Tuning a nanobody against a DUF4286 domain-containing protein

An arginine on a helix stood out in this site, because it met the starting nanobody through both a salt bridge and aromatic packing. It belonged to the target, a DUF4286 domain-containing protein from Endozoicomonas, shown here as what may be a single domain. All the structures and binding effects below came from computation, not experiment.

Target sequence: MIIYEVNCLVEASIERPFLTWLKEHATQIVTLEGFEKASISLIKLDDRLDEHSERTGFSVTYRLENQAALDNYLKEYAPTLREDGLKRFGTQMTIYRRVLGGALFEVRRSTQ

Starting nanobody: EVQLVESGGGLVQAGGSLRLSCVASGIIFRDHILAWYRQPPGNERDWVATIDPGFRFYADSVKGRFTVSRDNAKNTLYLQMNSLEPEDTATYYCWDQWRPIWGQGTLVTVSS

In silico complex, binder last:
């Protein structure tokens, strides 16, 4: 299992058209082979960031079956889709990405 | 202090070539998304090319003629411009997504 994390910082002025585009974008991507789920969350705080106080952060988390699915997306689909985002939003967005493997350890709070 | 310094512009005949450079100080490019923009006289700033780890993107008007590249050891972004046309006349700016500041730019004038 692979977690593909795409973090987007956008100017407040484009927040709504960007989120609309991002939902359509993620919906399209999740239909690709090996993609299982996509979720979009608001970035409330990210300690990796120095200062983008006037920008709104959205995090898209994709769950994929394996690395091969991600490699295929990056080769066959990402160039066109990334170009579309660049043409639409240009300097009004900042993107940073992270790829995680499956959980090495997971524990849940015991109810008993 | 972060500074981006563009250089390599000049006057060139149509069909000629130029290589632009952008050197950063106060920031290290690393794996940042970097771009070239240009502002034709009396017009808005237009996107030219973007370099992302593993990917390079170009505006339709420059595809096949321009090549964006980077040398992280020299903290430098490049734009190789071939087959220059009068419509390429503009001030060229480099851009780093994490420090969205503009330098002075470098003027390219293409004569017919």
């Amino acid at each position: 299992m692979i977690i593909y994390e795409v973090n987007c910082l956008v100017e407040a002025s484009i927040e709504r058209p960007f989120l609309t585009w991002l939902k359509e974008h993620a919906t399209q991507i999740v239909t690709l082979e090996g993609f299982e789920k996509a979720s979009i969350s608001l970035i409330k705080l990210d300690d990796r960031l120095d200062e983008h106080s006037e920008r709104t952060g959205f995090s898209v988390t994709y769950r994929l079956e394996n690395q091969a699915a991600l490699d295929n997306y990056l080769k066959e689909y990402a160039p066109t889709l990334r170009e579309d985002g660049l043409k639409r939003f240009g300097t009004q967005m900042t993107i940073y990405r992270r790829v995680l493997g499956g959980a090495l350890f997971e524990v849940r709070r015991s109810t008993q | 202090e972060v500074q981006l310094v563009e250089s390599g512009g000049g006057l060139v005949q149509a069909g000629g070539s130029l290589r632009l450079s952008c050197v950063a100080s106060g920031i290290i490019f690393r794996d940042h998304i970097l771009a070239w923009y240009r502002q034709p006289p009396g017009n808005e700033r237009d996107w030219v090319a973007t370099i992302d780890p593993g990917f390079r993107f170009y505006a339709d008007s420059v595809k096949g003629r321009f090549t964006v590249s980077r040398d992280n050891a020299k903290n430098t972004l490049y734009l190789q411009m071939n087959s220059l046309e009068p419509e390429d006349t503009a001030t060229y700016y480099c851009w780093d997504q994490w420090r969205p500041i503009w330098g002075q730019g470098t003027l390219v004038t293409v004569s017919s």

Numbering runs sequentially along each chain and follows no antibody scheme. Each step was compared with the working design, meaning the best one up to that point.

The first step paired F57Y with Q97N and was predicted to impair binding. In CDR2, F57 had rested against target P79, R82, E83 and L86, while Q97 in CDR3 had hydrogen-bonded to the target strand at T94 and I95. The variant could not be placed reliably, so neither the added hydroxyl nor the shorter amide could be blamed.

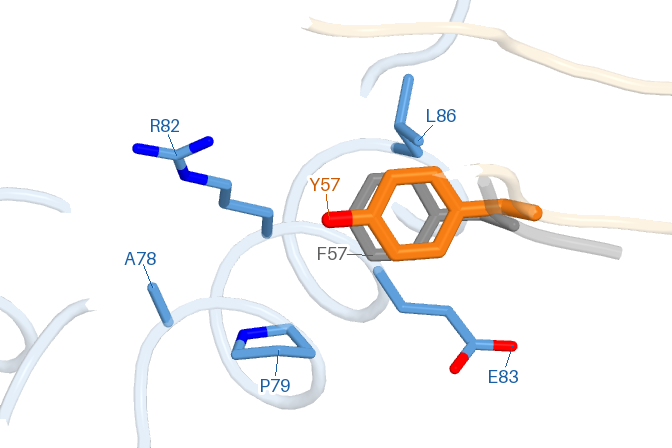
F57Y is shown with the old side chain gray, the new one orange, and target A78, P79, R82, E83 and L86 blue. Here and below, any dashes link polar atoms that lie close in one sampled model; the text follows the consensus of the predictions, so the two can differ.

W95G, in CDR3, was predicted to be strongly deleterious. The tryptophan had packed against target T91, and no dependable complex emerged without it. Glycine probably left a hole and loosened the base of the loop.

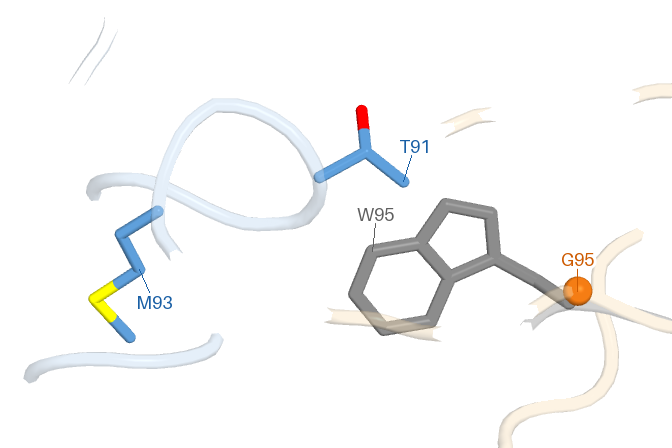
W95G is overlaid on the earlier design's pose, beside target T91 and M93.

For D52E with Q97N, the predicted effect was positive, and both entered the working design. Binder E52 kept the salt bridges to target R82 and R97, and binder N97 kept the hydrogen bonds to target T94 and I95, although binder W98 lost its packing against target H52 and T94. The longer glutamate may have reached the arginines more comfortably, but the contacts did not explain the gain or assign it to either change.

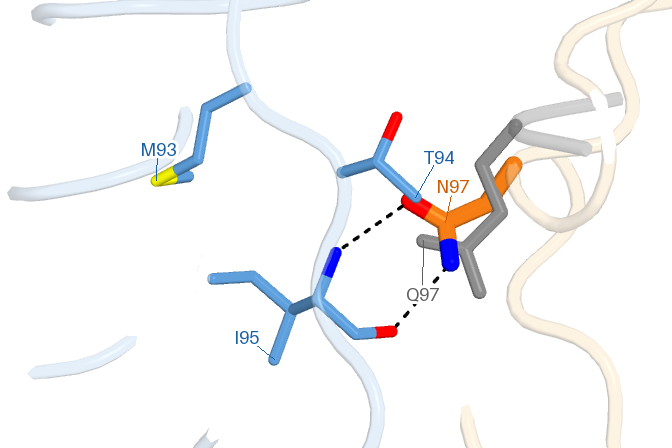
Q97N is shown with target M93, T94 and I95.

Combining F55Y and W98D was predicted to impair binding. Binder F55 had lain across target L74, A78, P79 and R82; tyrosine hydrogen-bonded to the L74 backbone but packed only against P79 and R82. In CDR3, aspartate found no lasting partner where W98 had covered target L49 and Y96, and neighbouring N97 lost its backbone hydrogen bond to target T94. Reduced nonpolar contact at either position was a plausible cause.

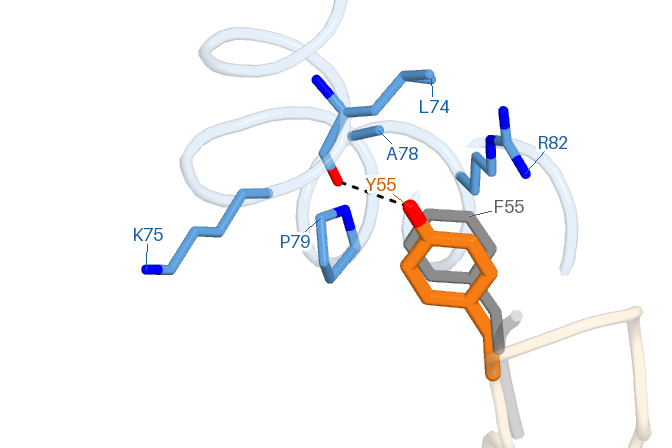
F55Y appears beside target L74, A78, P79 and R82.

T50I plus F57Q had a strongly negative predicted effect. Both original CDR2 residues had touched target L86, and the variant had no trustworthy pose. Isoleucine may have crowded that spot, or polar glutamine may have covered the leucine poorly.

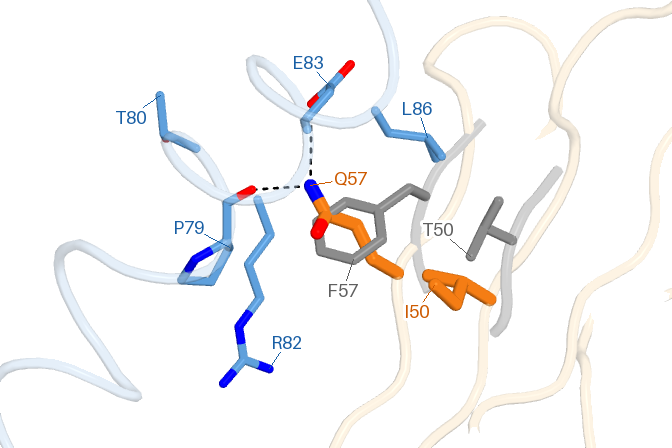
F57Q and T50I are shown with target P79, R82, E83 and L86.

F55D with R99N was predicted to impair binding severely. The changes put a charge where a ring had covered target L74, A78 and P79, and removed the CDR3 arginine that had paired with target D50. Either could have mattered, and no reliable geometry was available to inspect.

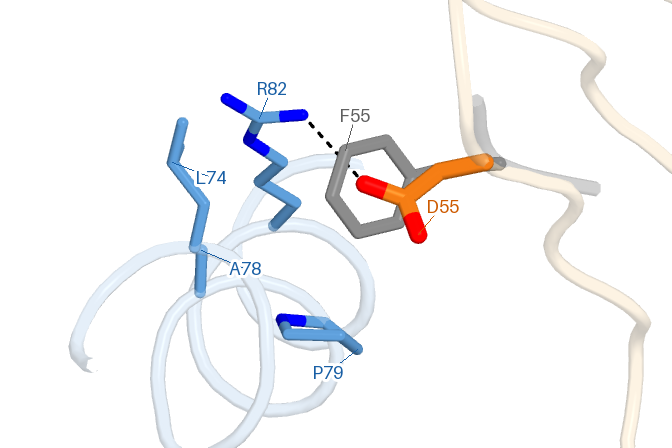
F55D appears with target L74, A78, P79 and R82.

F57L alone was predicted to be strongly deleterious and was set aside. With a smaller aliphatic group replacing the ring against target P79, R82, E83 and L86, this nanobody could not be positioned with confidence, so the cause remained unclear.

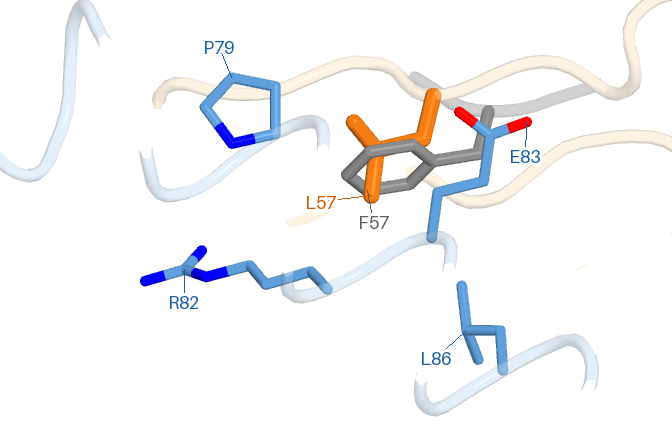
F57L is shown with target P79, R82, E83 and L86.

Y58R was predicted to be about neutral and was not kept. Either side chain at this CDR2 position only grazed target E83, which may explain the tolerance, although binder K63 lost its salt bridge to that glutamate.

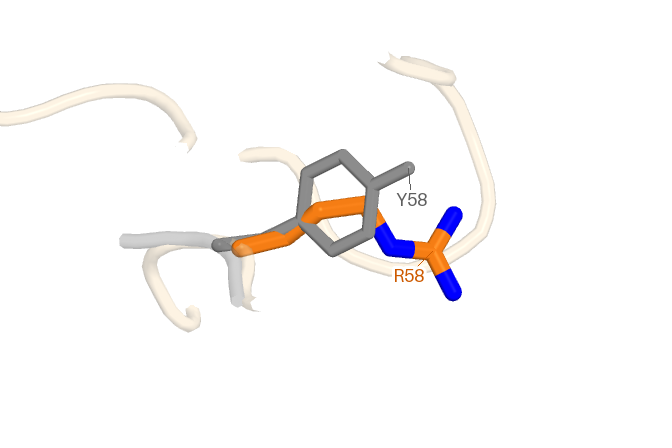
Y58R is shown with no target residue near enough to draw.

I33M together with P100Q was predicted to improve binding, and both were carried forward. In CDR1, I33 had touched target I95, whereas methionine reached target L86. In CDR3, glutamine preserved proline's packing against target R55 and added hydrogen bonds to target R55 and T94. Binder N97 also shifted a hydrogen bond from the backbone of target I95 to that of M93, and binder W98 regained target T94. Better coverage of the leucine, the new polar contacts or a freer loop could each have contributed.

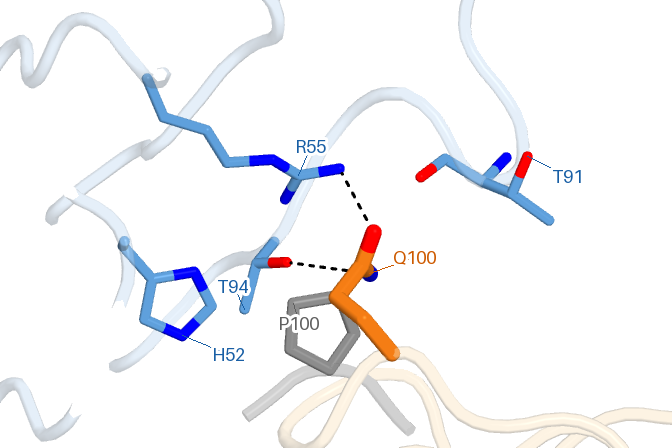
P100Q appears among target H52, R55, T91 and T94.

The predicted effect of N97L with W98I was strongly negative. Binder N97 had hydrogen-bonded to target M93 and T94, and W98 had spread over target L49, T94 and Y96. Leucine lacks the amide and isoleucine the broad ring, but without a credible pose their contributions could not be separated.

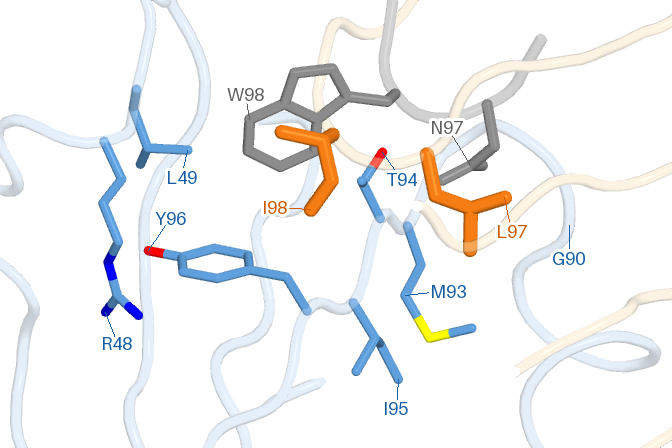
W98I and N97L are shown with target L49, M93, T94 and Y96.

F55L plus F57W was predicted to be highly deleterious. The binder's phenylalanines had jointly covered the target's helical face from L74 to L86. Shrinking one and enlarging the other may have spoiled that fit, though the modelled complex was too uncertain to show how.

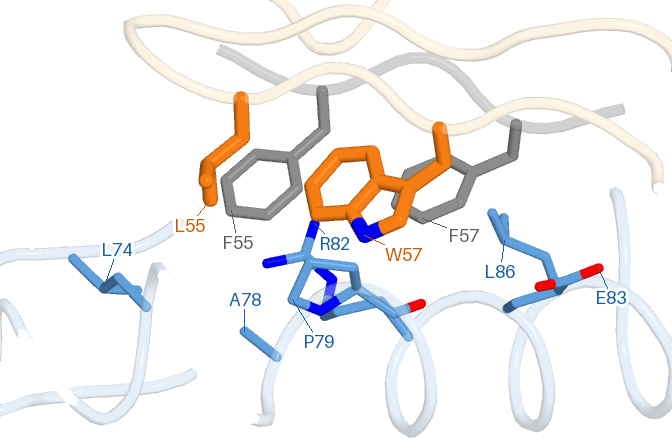
F57W and F55L appear with target L74, P79, R82 and L86.

F57L, tried again with M33 and Q100 now in the binder, was predicted to be beneficial and joined the working design. Leucine retained the ring's contacts with target P79, R82, E83 and L86. Framework W47 gained packing against target E83 and L86, and binder Y58 gained a backbone hydrogen bond to E83, while binder D60 lost its salt bridge to target K87. The smaller side chain perhaps let its neighbours settle closer to the helix. Since the same change had fared badly before I33M and P100Q, its value evidently depended on that background.

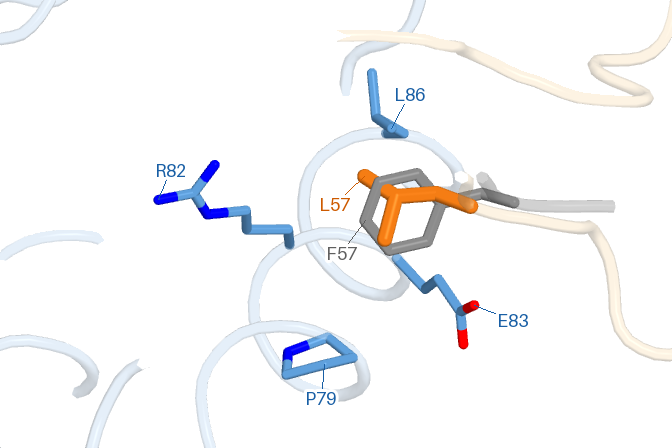
F57L appears beside target P79, R82, E83 and L86.

Y58I with N97F was predicted to impair binding greatly. Binder position 58 lost its backbone hydrogen bond to target E83. Binder F97 packed against target L86, T91 and T94 but gave up the bond to M93. Elsewhere, binder E52 parted from target R82, F55 from target L74, and Y37 lost its hydrogen bond to target T91, suggesting a disturbance across the interface.

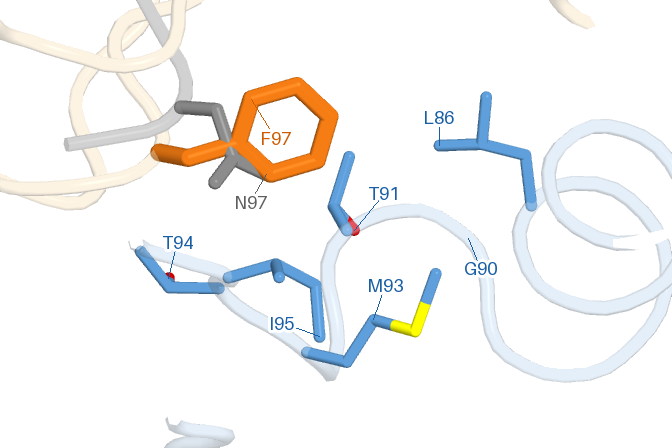
N97F is shown with target L86, T91, M93 and T94.

On its own, F55V had a strongly negative predicted effect. Valine still touched target P79 and R82 but no longer L74 or A78, and binder M33 came away from target L86. The ring's reach across this nonpolar patch probably helped to seat the nanobody.

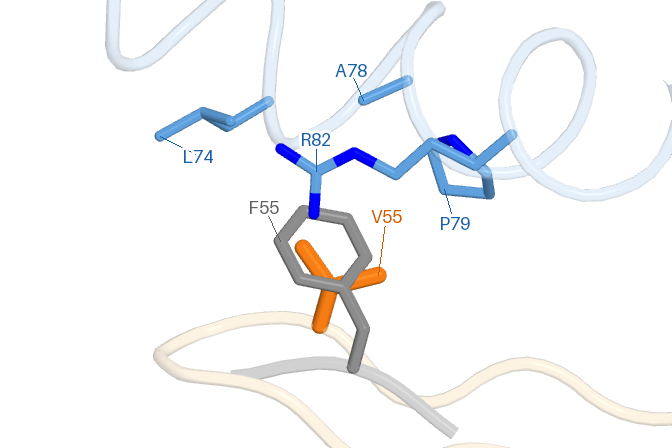
F55V appears with target L74, A78, P79 and R82.

N97D with Q100R was predicted to be roughly neutral, leaving the working design unchanged. Binder D97 held on to target T94 but lost the hydrogen bond to M93. Binder R100 formed a salt bridge with target E11 and a hydrogen bond to the backbone of target T91, but put a positive charge near target R55, the glutamine's former partner. Gains and losses may have cancelled.

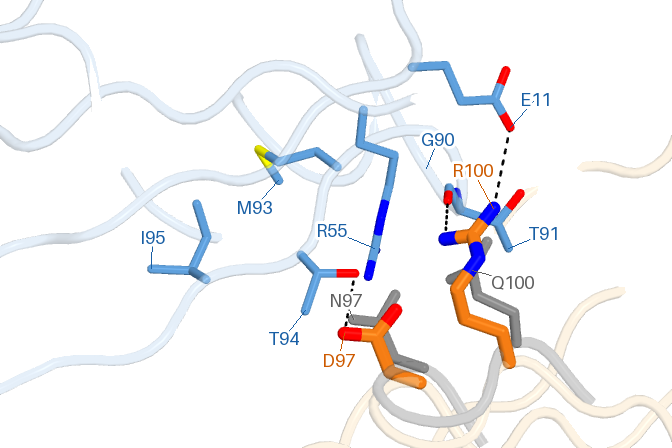
Q100R and N97D are shown with target E11, R55, T91, M93 and T94.

The single change N97Y was predicted to be strongly deleterious. Tyrosine added packing against target L86 and T91, yet the hydrogen bond to target M93 disappeared, as did those from binder Y37 to target T91 and binder Y58 to target E83. As with phenylalanine, a bulky ring here seemed to win local contacts at the expense of the wider fit.

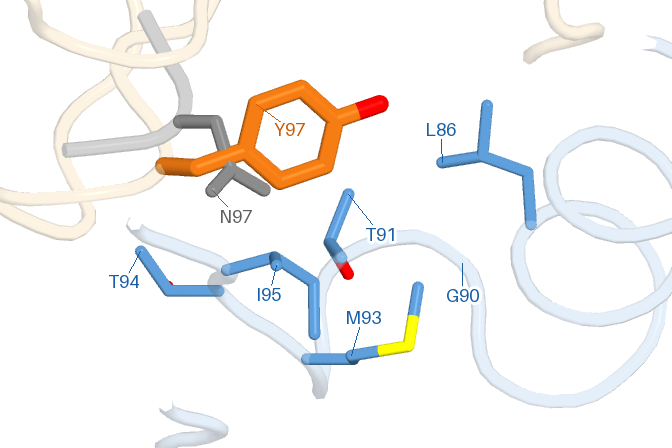
N97Y appears among target L86, T91, M93 and T94.

For F55D with L57Y, the predicted effect was sharply negative. Binder D55 formed a salt bridge with target R82 but lost all the ring's packing. Binder Y57 touched the same residues as leucine, while M33 lost target L86 and Y58 its bond to target E83. A charge pair was probably poor compensation for nonpolar coverage, although the tyrosine may also have contributed.

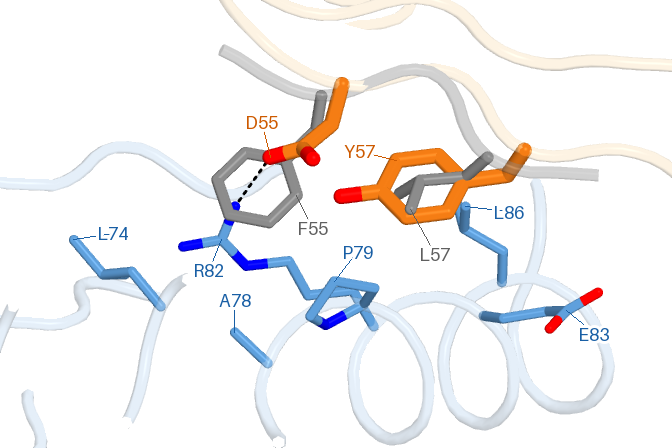
L57Y and F55D are shown with target L74, P79, R82, E83 and L86.

Y58R plus W95V was predicted to impair binding severely, and no convincing pose remained. Binder Y58 had made a backbone hydrogen bond with target E83, and W95 had leaned on target T91. The earlier single changes pointed to the lost tryptophan, though Y58R had been tolerated in a different background.

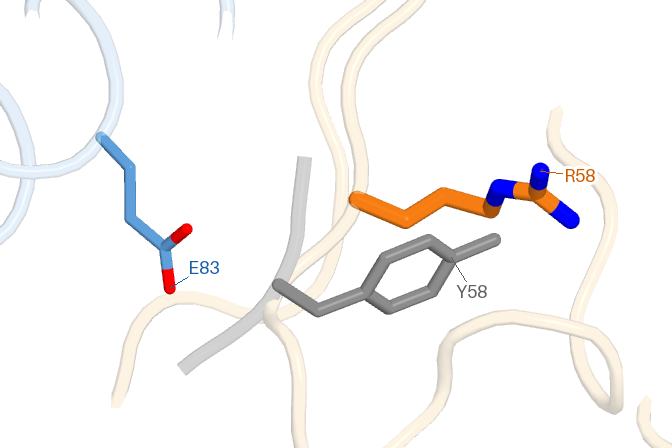
Y58R appears beside target E83.

T50S was predicted to be highly deleterious, despite removing only a methyl group. Serine scarcely reached target L86, where threonine had packed, and binder L57 lost target E83 and L86. A restored salt bridge from binder D60 to target K87 did not compensate. The methyl likely supported the whole cluster around the target leucine.

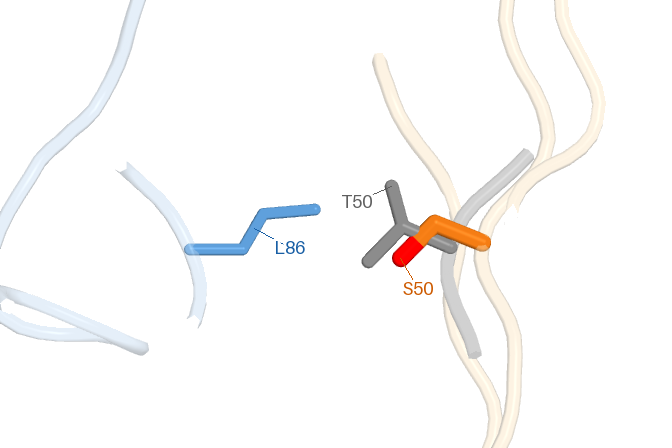
T50S is shown with target L86.

The best design overall carried I33M, D52E, F57L, Q97N and P100Q. Together these were predicted to improve binding greatly over the start, with a confidently modelled interface.

Final nanobody: EVQLVESGGGLVQAGGSLRLSCVASGIIFRDHMLAWYRQPPGNERDWVATIEPGFRLYADSVKGRFTVSRDNAKNTLYLQMNSLEPEDTATYYCWDNWRQIWGQGTLVTVSS

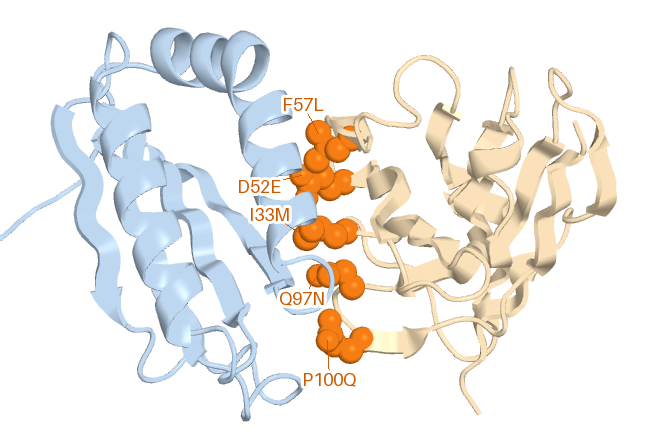
The whole final complex shows the target in pale blue and the binder in pale orange, with side chains that differ from the start as orange spheres.

On the target's helical face, the predictions favored close nonpolar coverage: phenylalanine at binder position 55 to span L74 through R82, and binder M33, W47, T50 and L57 around target L86. Leucine at 57 was favored only once M33 and Q100 were present. An acid at binder position 52 paired with target R82 and R97. Along the strand and loops, the favored binder had a small polar residue at 97 for target T94 and M93, glutamine at 100 for target R55, tryptophan at 95 for target T91, and tryptophan at 98 for target L49 and Y96, although W98 was never changed alone. The predictions argued against shrinking binder positions 50, 55 or 95, placing an aromatic ring at 97, or trading established packing for a new salt bridge.